A binder for this GDSL-type esterase/lipase family protein faces a mixed chemical problem. The site combines greasy side chains on helices and loops, a strand whose backbone can form hydrogen bonds, and scattered charges. Covering the nonpolar surface releases water, but any polar group buried along with it needs a new partner.

Target sequence: MNILCFGDSNTYGYRPDGTGRFDEKTRWTCLLQKKFGNGHRIIEEGLCGRTTIFSDAFREGRRGLDQIGITIETHTPIDLLVLMLGTNDCKTRFNASSKTIAKGLIQVIEKAKKYSSQPFELLIISPIHLGNGVGDDGFDPESGHAALADAVYKTITESGLLEKGMDSSFCHIA

Starting minibinder, 66 residues: MRVKRFELVREDDDGKAYEVVLEDPGGNETTLHFVVRNDPGLEFLRAILENFDFDDTRIYFAPLDR

Backbone model:
């Protein structure tokens, strides 16, 4: 399976102390790739400051809605889209409610479906600090990356996405 | 899929645990369990589930608090 991870600084692996990017032994996307070995391909598309629907006048490409179509098409075929967006939507200057952010994410999803050459499964990771008014400062420690990799791996393996011929009528998270 | 049921089933020191039942066009049901720690997180997840057309797309949520 080809698994596209589309997200913000928490998917990019930004170090919260400002000293760069977590390396491949730490970033949850890379830890996830290691857990799957050669069975699946994890495609990293994290970008610091990325939102669902809000533009950043100072940094290109931060409006996820503008980039998702191109990103899906570039990496086709995609079997699973993993989305972790919304933290940056919480920045005070956007004045966005949780409902507005959710609707923005739905627009991103609908555009991804429009640009995909095939149906894909969808995994949404809830933004950690939704509603606190501060973007990009939540999911930072190395232990948080390890915990997220474990949670995503468990969700994917328990859903049966790894097992060919699984009954597609069942869907379980917990 | 559409949301058939969305219920608080437990509230404790770990947060609020919800049970959500989704129904596909054929009448088949899927039950989701998740825990949220604040009301904005709940509103986000509820809005996703209530506003997204899942007819041909399966959706999964990764719990962050496990």
């Amino acid at each position: 399976m080809n698994i596209l991870c589309f997200g913000d600084s928490n998917t990019y692996g930004y170090r919260p102390d400002g000293t760069g990017r977590f390396d491949e032994k730490t970033r949850w996307t890379c830890l996830l790739q290691k857990k799957f070995g050669n069975g699946h391909r994890i495609i990293e598309e994290g970008l610091c400051g990325r939102t669902t629907i809000f533009s950043d006048a100072f940094r290109e490409g931060r409006r996820g809605l503008d980039q998702i179509g191109i990103t899906i098409e570039t990496h086709t075929p995609i079997d699973l889209l993993v989305l972790m967006l919304g933290t940056n939507d919480c920045k005070t200057r956007f004045n966005a409610s949780s409902k507005t952010i959710a609707k923005g994410l739905i627009q991103v999803i609908e555009k991804a479906k429009k640009y995909s050459s095939q149906p894909f499964e969808l995994l949404i990771i809830s933004p950690i600090h939704l509603g606190n008014g501060v973007g990009d400062d939540g999911f930072d420690p190395e232990s948080g990356h390890a915990a997220l990799a474990d949670a995503v791996y468990k969700t994917i393996t328990e859903s049966g996405l790894l097992e060919k011929g699984m009954d597609s009528s069942f869907c379980h998270i917990a | 899929m559409r949301v058939k049921r969305f219920e608080l089933v437990r509230e404790d020191d770990d947060g609020k645990a919800y049970e959500v039942v989704l129904e596909d066009p054929g009448g088949n049901e899927t039950t989701l369990h998740f825990v949220v720690r604040n009301d904005p997180g709940l509103e986000f997840l509820r809005a996703i589930l209530e506003n997204f057309d899942f007819d041909d797309t399966r959706i999964y949520f990764a719990p962050l608090d496990r």

Every structure and every verdict on binding here comes from computation rather than experiment.

At the start, the binder's first helix sets Phe44 and Ile48 against nonpolar target residues around Ala102. Its fourth strand and the preceding loop run alongside the target strand, with binder Arg58, Tyr60 and Ala62 making backbone hydrogen bonds to target Leu122 and Ile124. Each variant edits the running best, initially this starting binder.

## Variant 1: Positions 43 and 45

Glu43Leu and Leu45Ala alter the first helix, and predicted affinity falls. Binder Glu43 only grazes target Ser98, as Leu45 does target Ser126. The variant cannot be placed reliably, and such light contacts do not explain why. The starting design remains the running best.

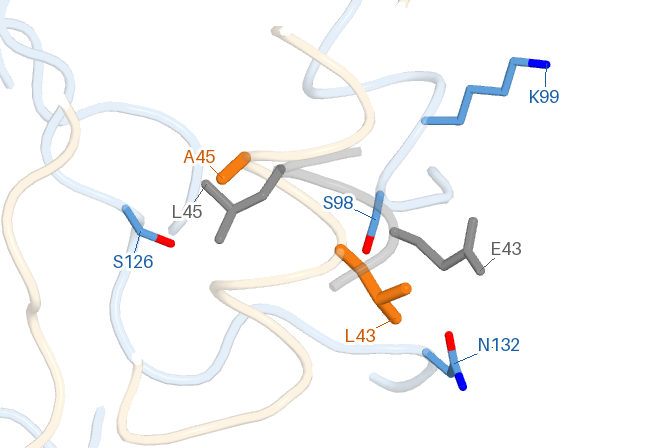
Glu43Leu and Leu45Ala near target Ser98 and Ser126, with old side chains gray, new ones orange and target residues blue. In every panel, a dashed line is a polar contact in that particular model; the text follows the consensus of the predictions, so the two can differ.

## Variant 2: Positions 44 and 64

With Phe44Leu in the helix and Leu64Tyr in the tail, predicted affinity falls. Binder Phe44 lies against target Ile101, Ala102, Leu105, Pro127 and Leu130, while Leu64 meets target Ile125, Ser126 and Ile128. The variant has no dependable binding geometry. Leucine may fill the ring's space poorly, or tyrosine may crowd the tail; both are dropped.

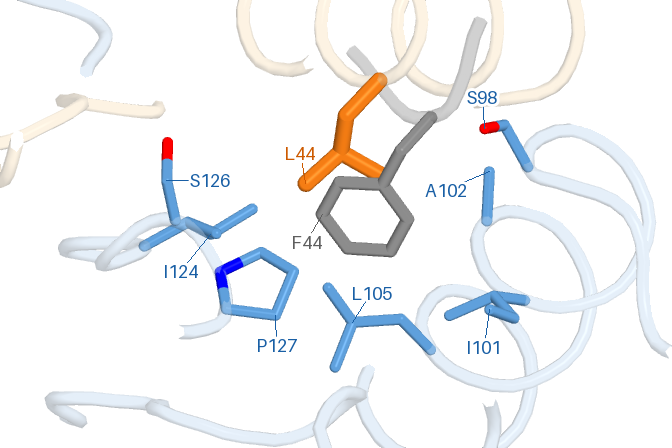
Phe44Leu among target Ile101, Ala102, Leu105 and Pro127.

## Variant 3: Positions 52 and 64

Phe52Gly, in the loop after the helix, joins Leu64Gln, and predicted affinity rises. Binder Phe52 covers target Ile106 and Ile109, whereas glycine only brushes Ile106. Binder Gln64 keeps just the contact with target Ser126.

Meanwhile, target Lys113 trades its hydrogen bond with binder Thr57 for one with the backbone of binder Asp53, which now sits near the like-charged target Glu110. Glycine's flexibility may let the loop settle better despite the lost packing, though neither edit is tested alone. Both are carried forward.

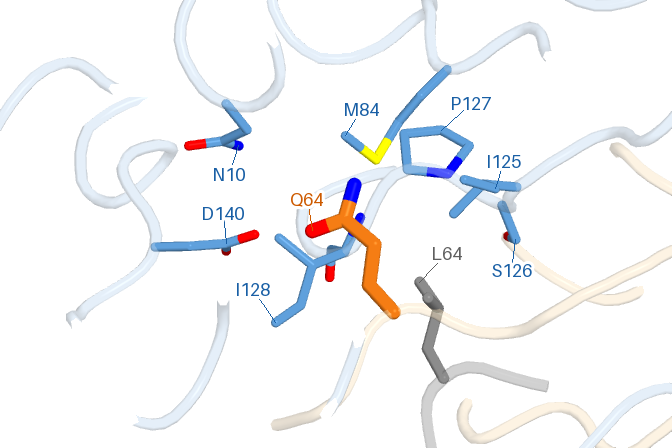
Leu64Gln beside target Ile125, Ser126 and Ile128.

## Variant 4: Positions 30 and 34

Thr30Tyr and Phe34His change the third strand, and predicted affinity falls sharply. Binder Thr30 has no lasting target contact, and Phe34 scarcely reaches target Ile173, so the contacts do not explain why no credible complex emerges. Damage to the binder's own fold is one possibility. Neither edit is kept.

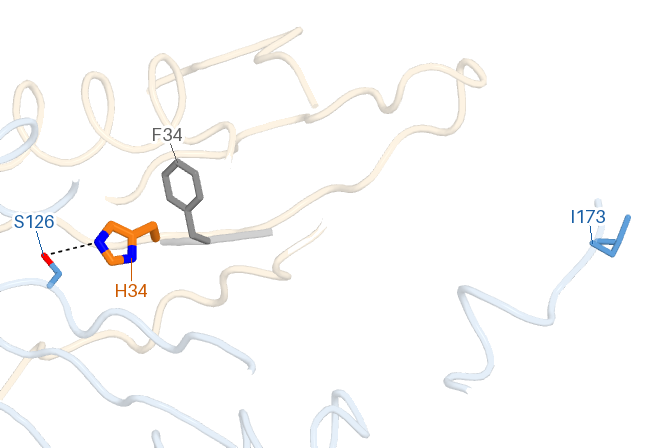
Phe34His with target Ser126 and Ile173.

## Variant 5: Positions 40 and 59

Pairing Pro40Asp in the helix with Ile59Tyr in the fourth strand brings a steep fall in predicted affinity. Binder Pro40 hydrogen-bonds through its backbone to target Ser98, and Ile59 nestles against target Leu122 and Ile124. The variant's placement is uncertain, but a new charge or a bulky ring could disturb either contact. The running best stands.

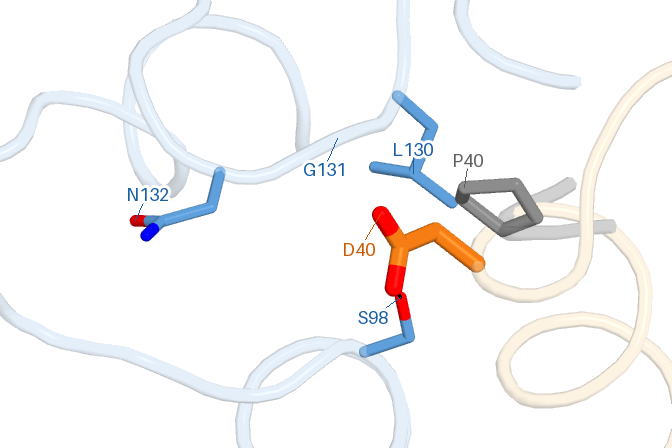
Pro40Asp near target Ser98, Leu130 and Gly131.

## Variant 6: Position 61

Phe61Ile is a lone edit in the fourth strand, and predicted affinity rises. Phenylalanine rests on target Ile124 and Cys171; isoleucine only skims target Leu123, Ile124, Ser126 and Thr155. The binder shifts, however: its Val35 backbone gains a hydrogen bond to target Ser126, its Ile48 reaches target Leu105, and its Ala62 meets target Leu123.

A smaller, beta-branched side chain suits a strand and may let its neighbours seat better. This variant becomes the running best.

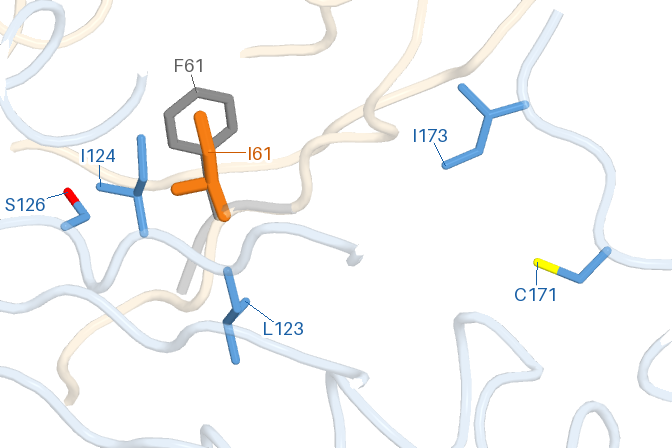
Phe61Ile beside target Leu123, Ile124, Ser126 and Cys171.

## Variant 7: Positions 45 and 58

After Leu45Arg in the helix and Arg58Gly in the loop, predicted affinity falls a long way. Binder Leu45 lightly touches target Ile124 and Ser126. Binder Arg58 forms a salt bridge with target Glu121 and pairs with the backbone of target Leu122. No reliable complex is obtained; glycine may loosen that pairing, or the new arginine may bring charge into greasy surroundings. Both are discarded.

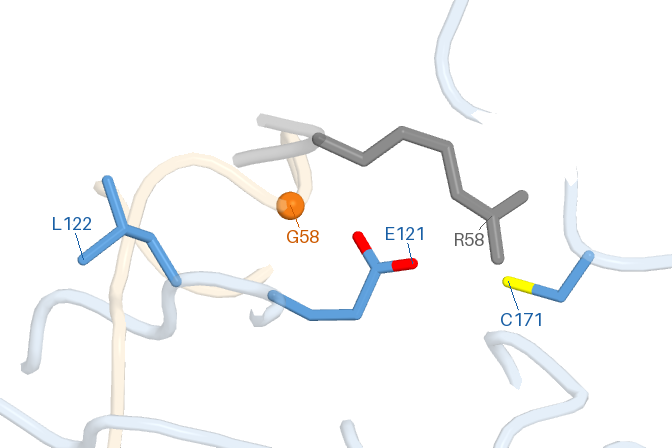
Arg58Gly overlaid on the earlier design's pose, near target Glu121 and Leu122.

## Variant 8: Positions 23 and 60

Glu23Val in the second strand and Tyr60Phe in the fourth leave predicted affinity about level. Binder position 23 has no steady target contact either way. Binder Phe60 preserves the backbone bonds and the contact with target Ser159, and adds target Leu161, while binder Gln64 loses its packing against target Ser126. The hydroxyl appears dispensable, but the running best is unchanged.

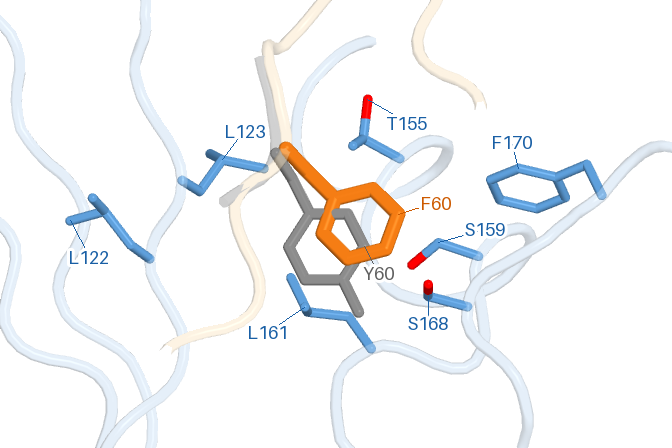
Tyr60Phe near target Leu123, Ser159 and Leu161.

## Variant 9: Positions 53 and 54

When the loop receives Asp53Glu and Phe54Met, predicted affinity falls heavily. Binder Asp53 bonds through its backbone to target Lys113, and Phe54 leans on target Leu122. The variant finds no convincing position. A longer acid might worsen repulsion from target Glu110, or flexible methionine might replace the ring poorly. Neither is retained.

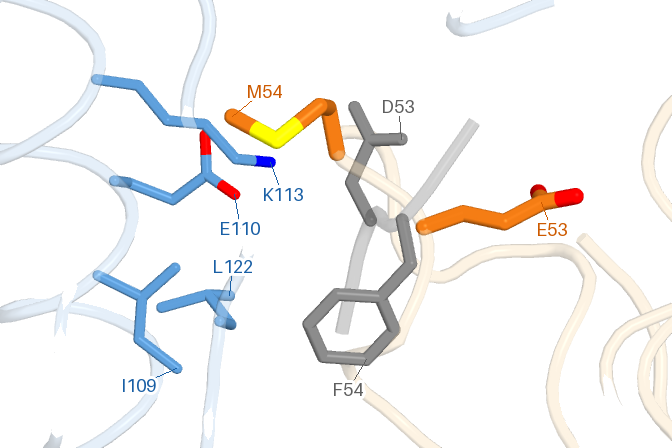
Asp53Glu and Phe54Met overlaid on the earlier design's pose, with target Glu110, Lys113 and Leu122.

## Variant 10: Position 51

With Asn51Asp at the helix's end, predicted affinity holds roughly steady. Asparagine grazes target Ile106, and aspartate grazes target Lys99 as well. No salt bridge appears, which may be why the opposite charge earns nothing. Asparagine stays.

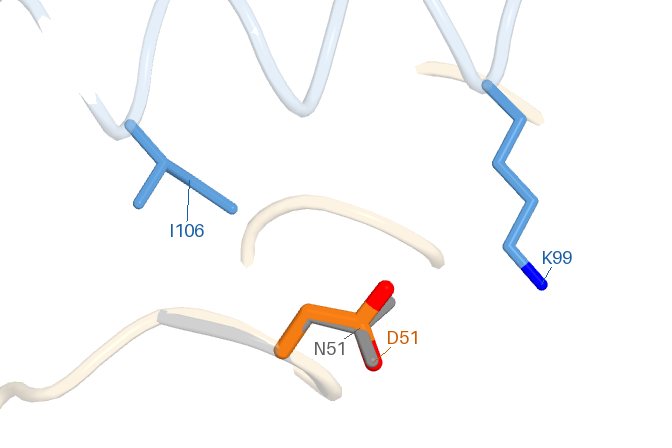
Asn51Asp with target Lys99 and Ile106.

## Variant 11: Positions 41 and 51

Gly41Asn and Asn51Phe enlarge two helix residues, and predicted affinity falls steeply. Binder Gly41 just touches target Leu130, as Asn51 does target Ile106. There may be no room for a side chain at 41, but without a trustworthy model of the variant, the phenylalanine also remains suspect. Both are set aside.

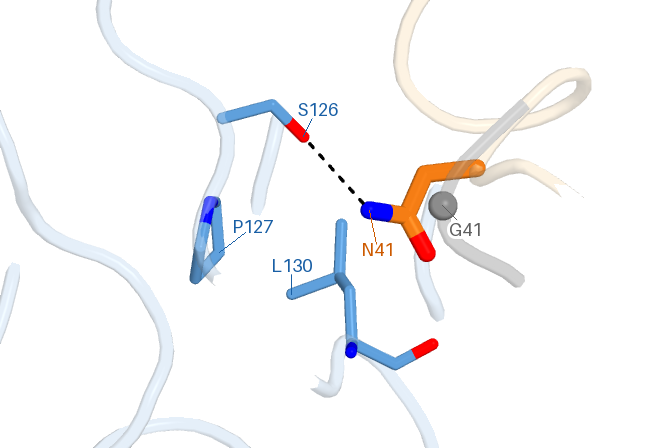
Gly41Asn near target Ser126, Pro127 and Leu130.

## Variant 12: Positions 40 and 55

Pro40Ala in the helix and Asp55Asn in the loop produce a fall in predicted affinity. Alanine keeps proline's contacts with target Ser98 and Leu130, and binder position 55 stays out of steady contact. Elsewhere, binder Val35 and Ala62 lose backbone hydrogen bonds to target Ser126. Proline's rigidity may help align the interface, although the pair does not isolate it. The running best stands.

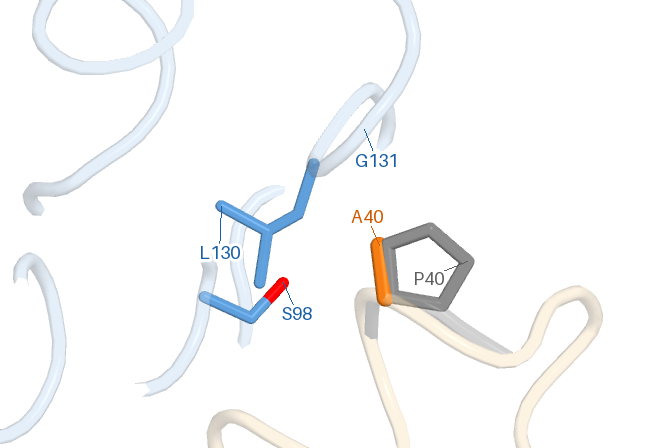
Pro40Ala beside target Ser98, Leu130 and Gly131.

## Variant 13: Positions 24 and 60

With Asp24Gly in the second strand and Tyr60Glu in the fourth, predicted affinity falls sharply. Binder position 24 has no regular partner before or after. Binder Glu60 loses tyrosine's contact with target Ser159 and its backbone bonds to target Leu122 and Ile124. The binder shifts, and its Ile59 leaves target Ile124. Burying a carboxylate here is probably costly, though glycine could also weaken the fold. Neither edit survives.

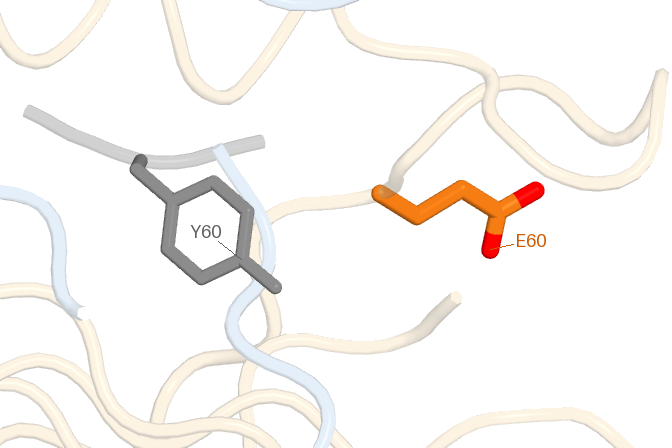
Tyr60Glu with the old binder overlaid on the new pose and no target residue close enough to draw.

## Variant 14: Positions 53 and 66

Asp53Lys reverses a loop charge while Arg66Asn alters the terminus; predicted affinity falls. Lysine removes the like-charge pairing with target Glu110 and keeps the backbone bond to target Lys113. Binder position 66 still brushes target Ile128, now with His129. Binder Phe54 gains target Ile109, but Gln64 loses packing against target Ser126. These mixed changes give no clear explanation, and both edits are dropped.

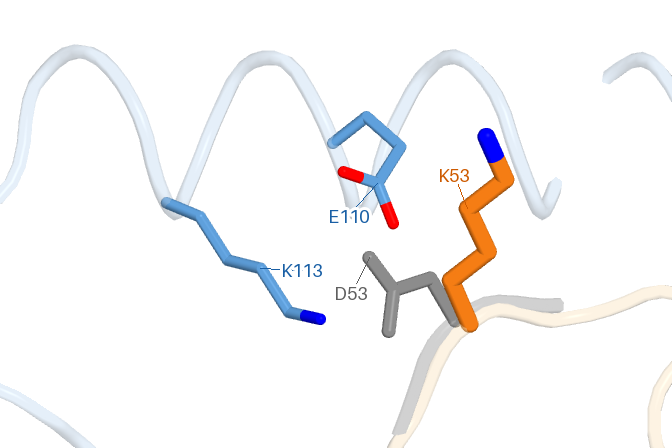
Asp53Lys with target Glu110 and Lys113.

## Variant 15: Positions 30 and 47

Thr30Gln in the third strand accompanies Ala47Thr in the helix, and predicted affinity rises. Binder position 30 still lacks a steady partner. Binder Ala47 only grazes target Lys99, Ala102 and Ile106, whereas threonine sits against target Ala102 and Lys103. Filling that gap is the likelier cause, though unproven, and the gain comes despite lost contacts at binder Pro40 and Gln64. Both edits enter the running best.

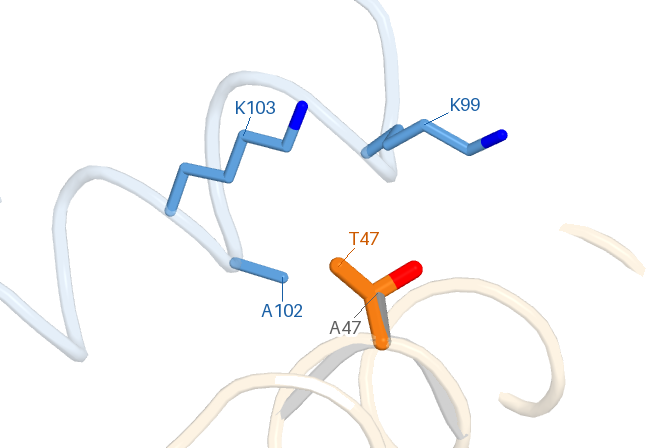
Ala47Thr beside target Lys99, Ala102 and Lys103.

## Variant 16: Position 58

Arg58Asp alone makes predicted affinity fall dramatically. In the binder's loop, Arg58 lies along target Glu121 and pairs with the backbone of target Leu122, while sitting near the positive target Lys164. The aspartate variant cannot be positioned with confidence. Repulsion from target Glu121 and a shorter side chain plausibly outweigh any attraction to the lysine. Arginine stays.

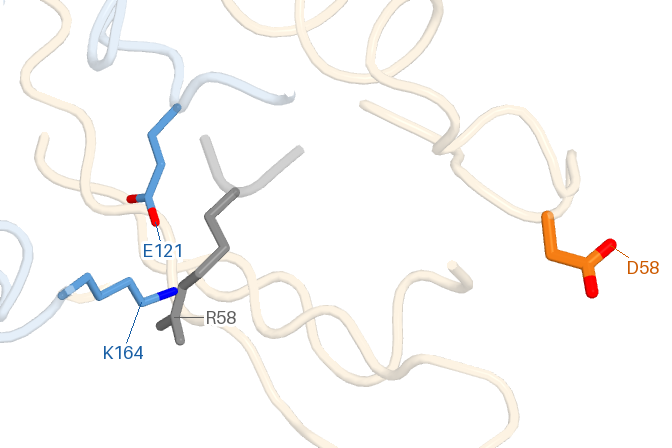
Arg58Asp overlaid on the earlier design's pose, with target Glu121 and Lys164.

## Variant 17: Positions 58 and 65

Combining Arg58Met with Asp65Tyr in the tail leads to a fall in predicted affinity. Methionine retains the contacts with target Glu121 and Leu122, and tyrosine rests on target Ala151, which aspartate only skims. A long neutral chain may preserve the geometry while forfeiting attraction to the glutamate, although tyrosine could share the blame. Neither is adopted.

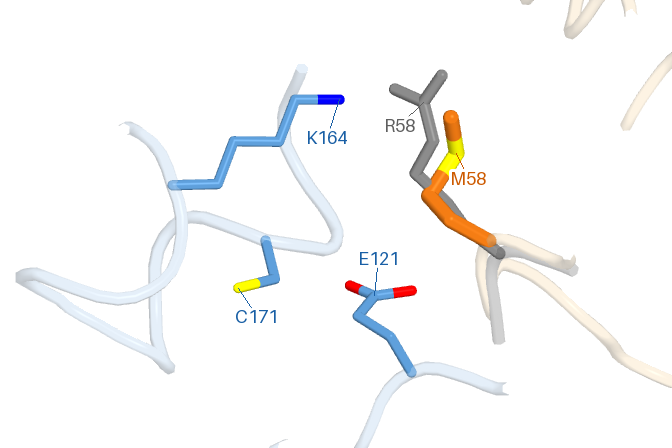
Arg58Met near target Glu121, Lys164 and Cys171.

## Variant 18: Positions 28 and 60

Asn28Gln in the third strand and Tyr60Phe leave predicted affinity essentially unchanged. Binder position 28 has no lasting contact, and either ring at 60 meets target Leu123, Ser159 and Leu161 with the backbone pairing intact. Binder Arg58 gains polar contacts, including a salt bridge to target Glu121, without evident benefit. The running best is retained.

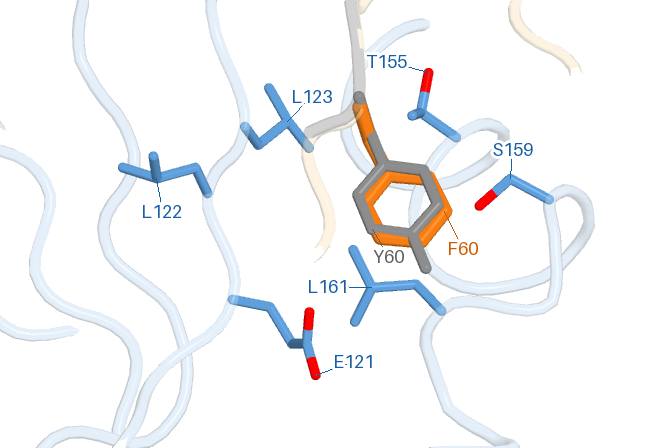
Tyr60Phe among target Leu123, Ser159 and Leu161.

## What the target asks of a binder

The overall best is variant 15, carrying Thr30Gln, Ala47Thr, Phe52Gly, Phe61Ile and Leu64Gln. Its predicted affinity is far above that of the start, and its interface is modelled with confidence.

Final sequence: MRVKRFELVREDDDGKAYEVVLEDPGGNEQTLHFVVRNDPGLEFLRTILENGDFDDTRIYIAPQDR

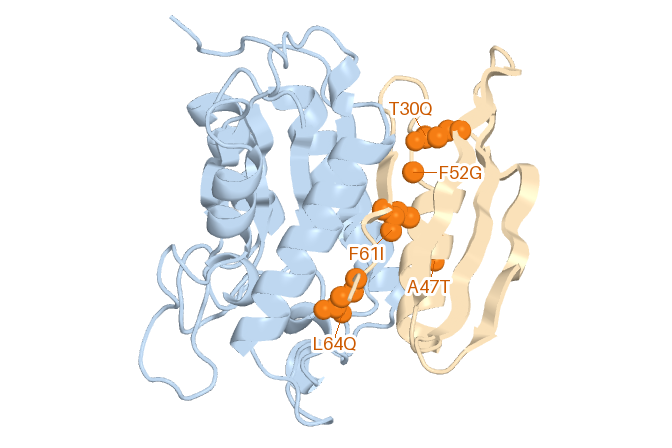
The final complex, with the target pale blue, the binder pale orange and side chains that differ from the start as orange spheres.

The predictions favor a binder that pairs its backbone at positions 58, 60 and 62 with target Leu122, Ile124 and Ser126. Along this binder segment they prefer long, positive arginine at 58, an aromatic ring at 60 with or without a hydroxyl, and isoleucine over phenylalanine at 61. Nonpolar Phe54 and Ile59 cover the same target strand.

On the binder's helix, the favored design sets Phe44 and Ile48 on the greasy patch around target Ala102, with a modest threonine at 47, proline at 40 and glycine at 41. Another glycine follows the helix at 52. These preferences are less certain, because they rest on paired edits or on contacts alone.

The predictions argue against an acid at binder position 58 and probably at 60, and suggest caution in replacing the rings at 34, 44 and 54. Nor do they consistently reward more packing or the removal of a like-charge pair: each side chain has to suit the way the helix and strand sit together on the target.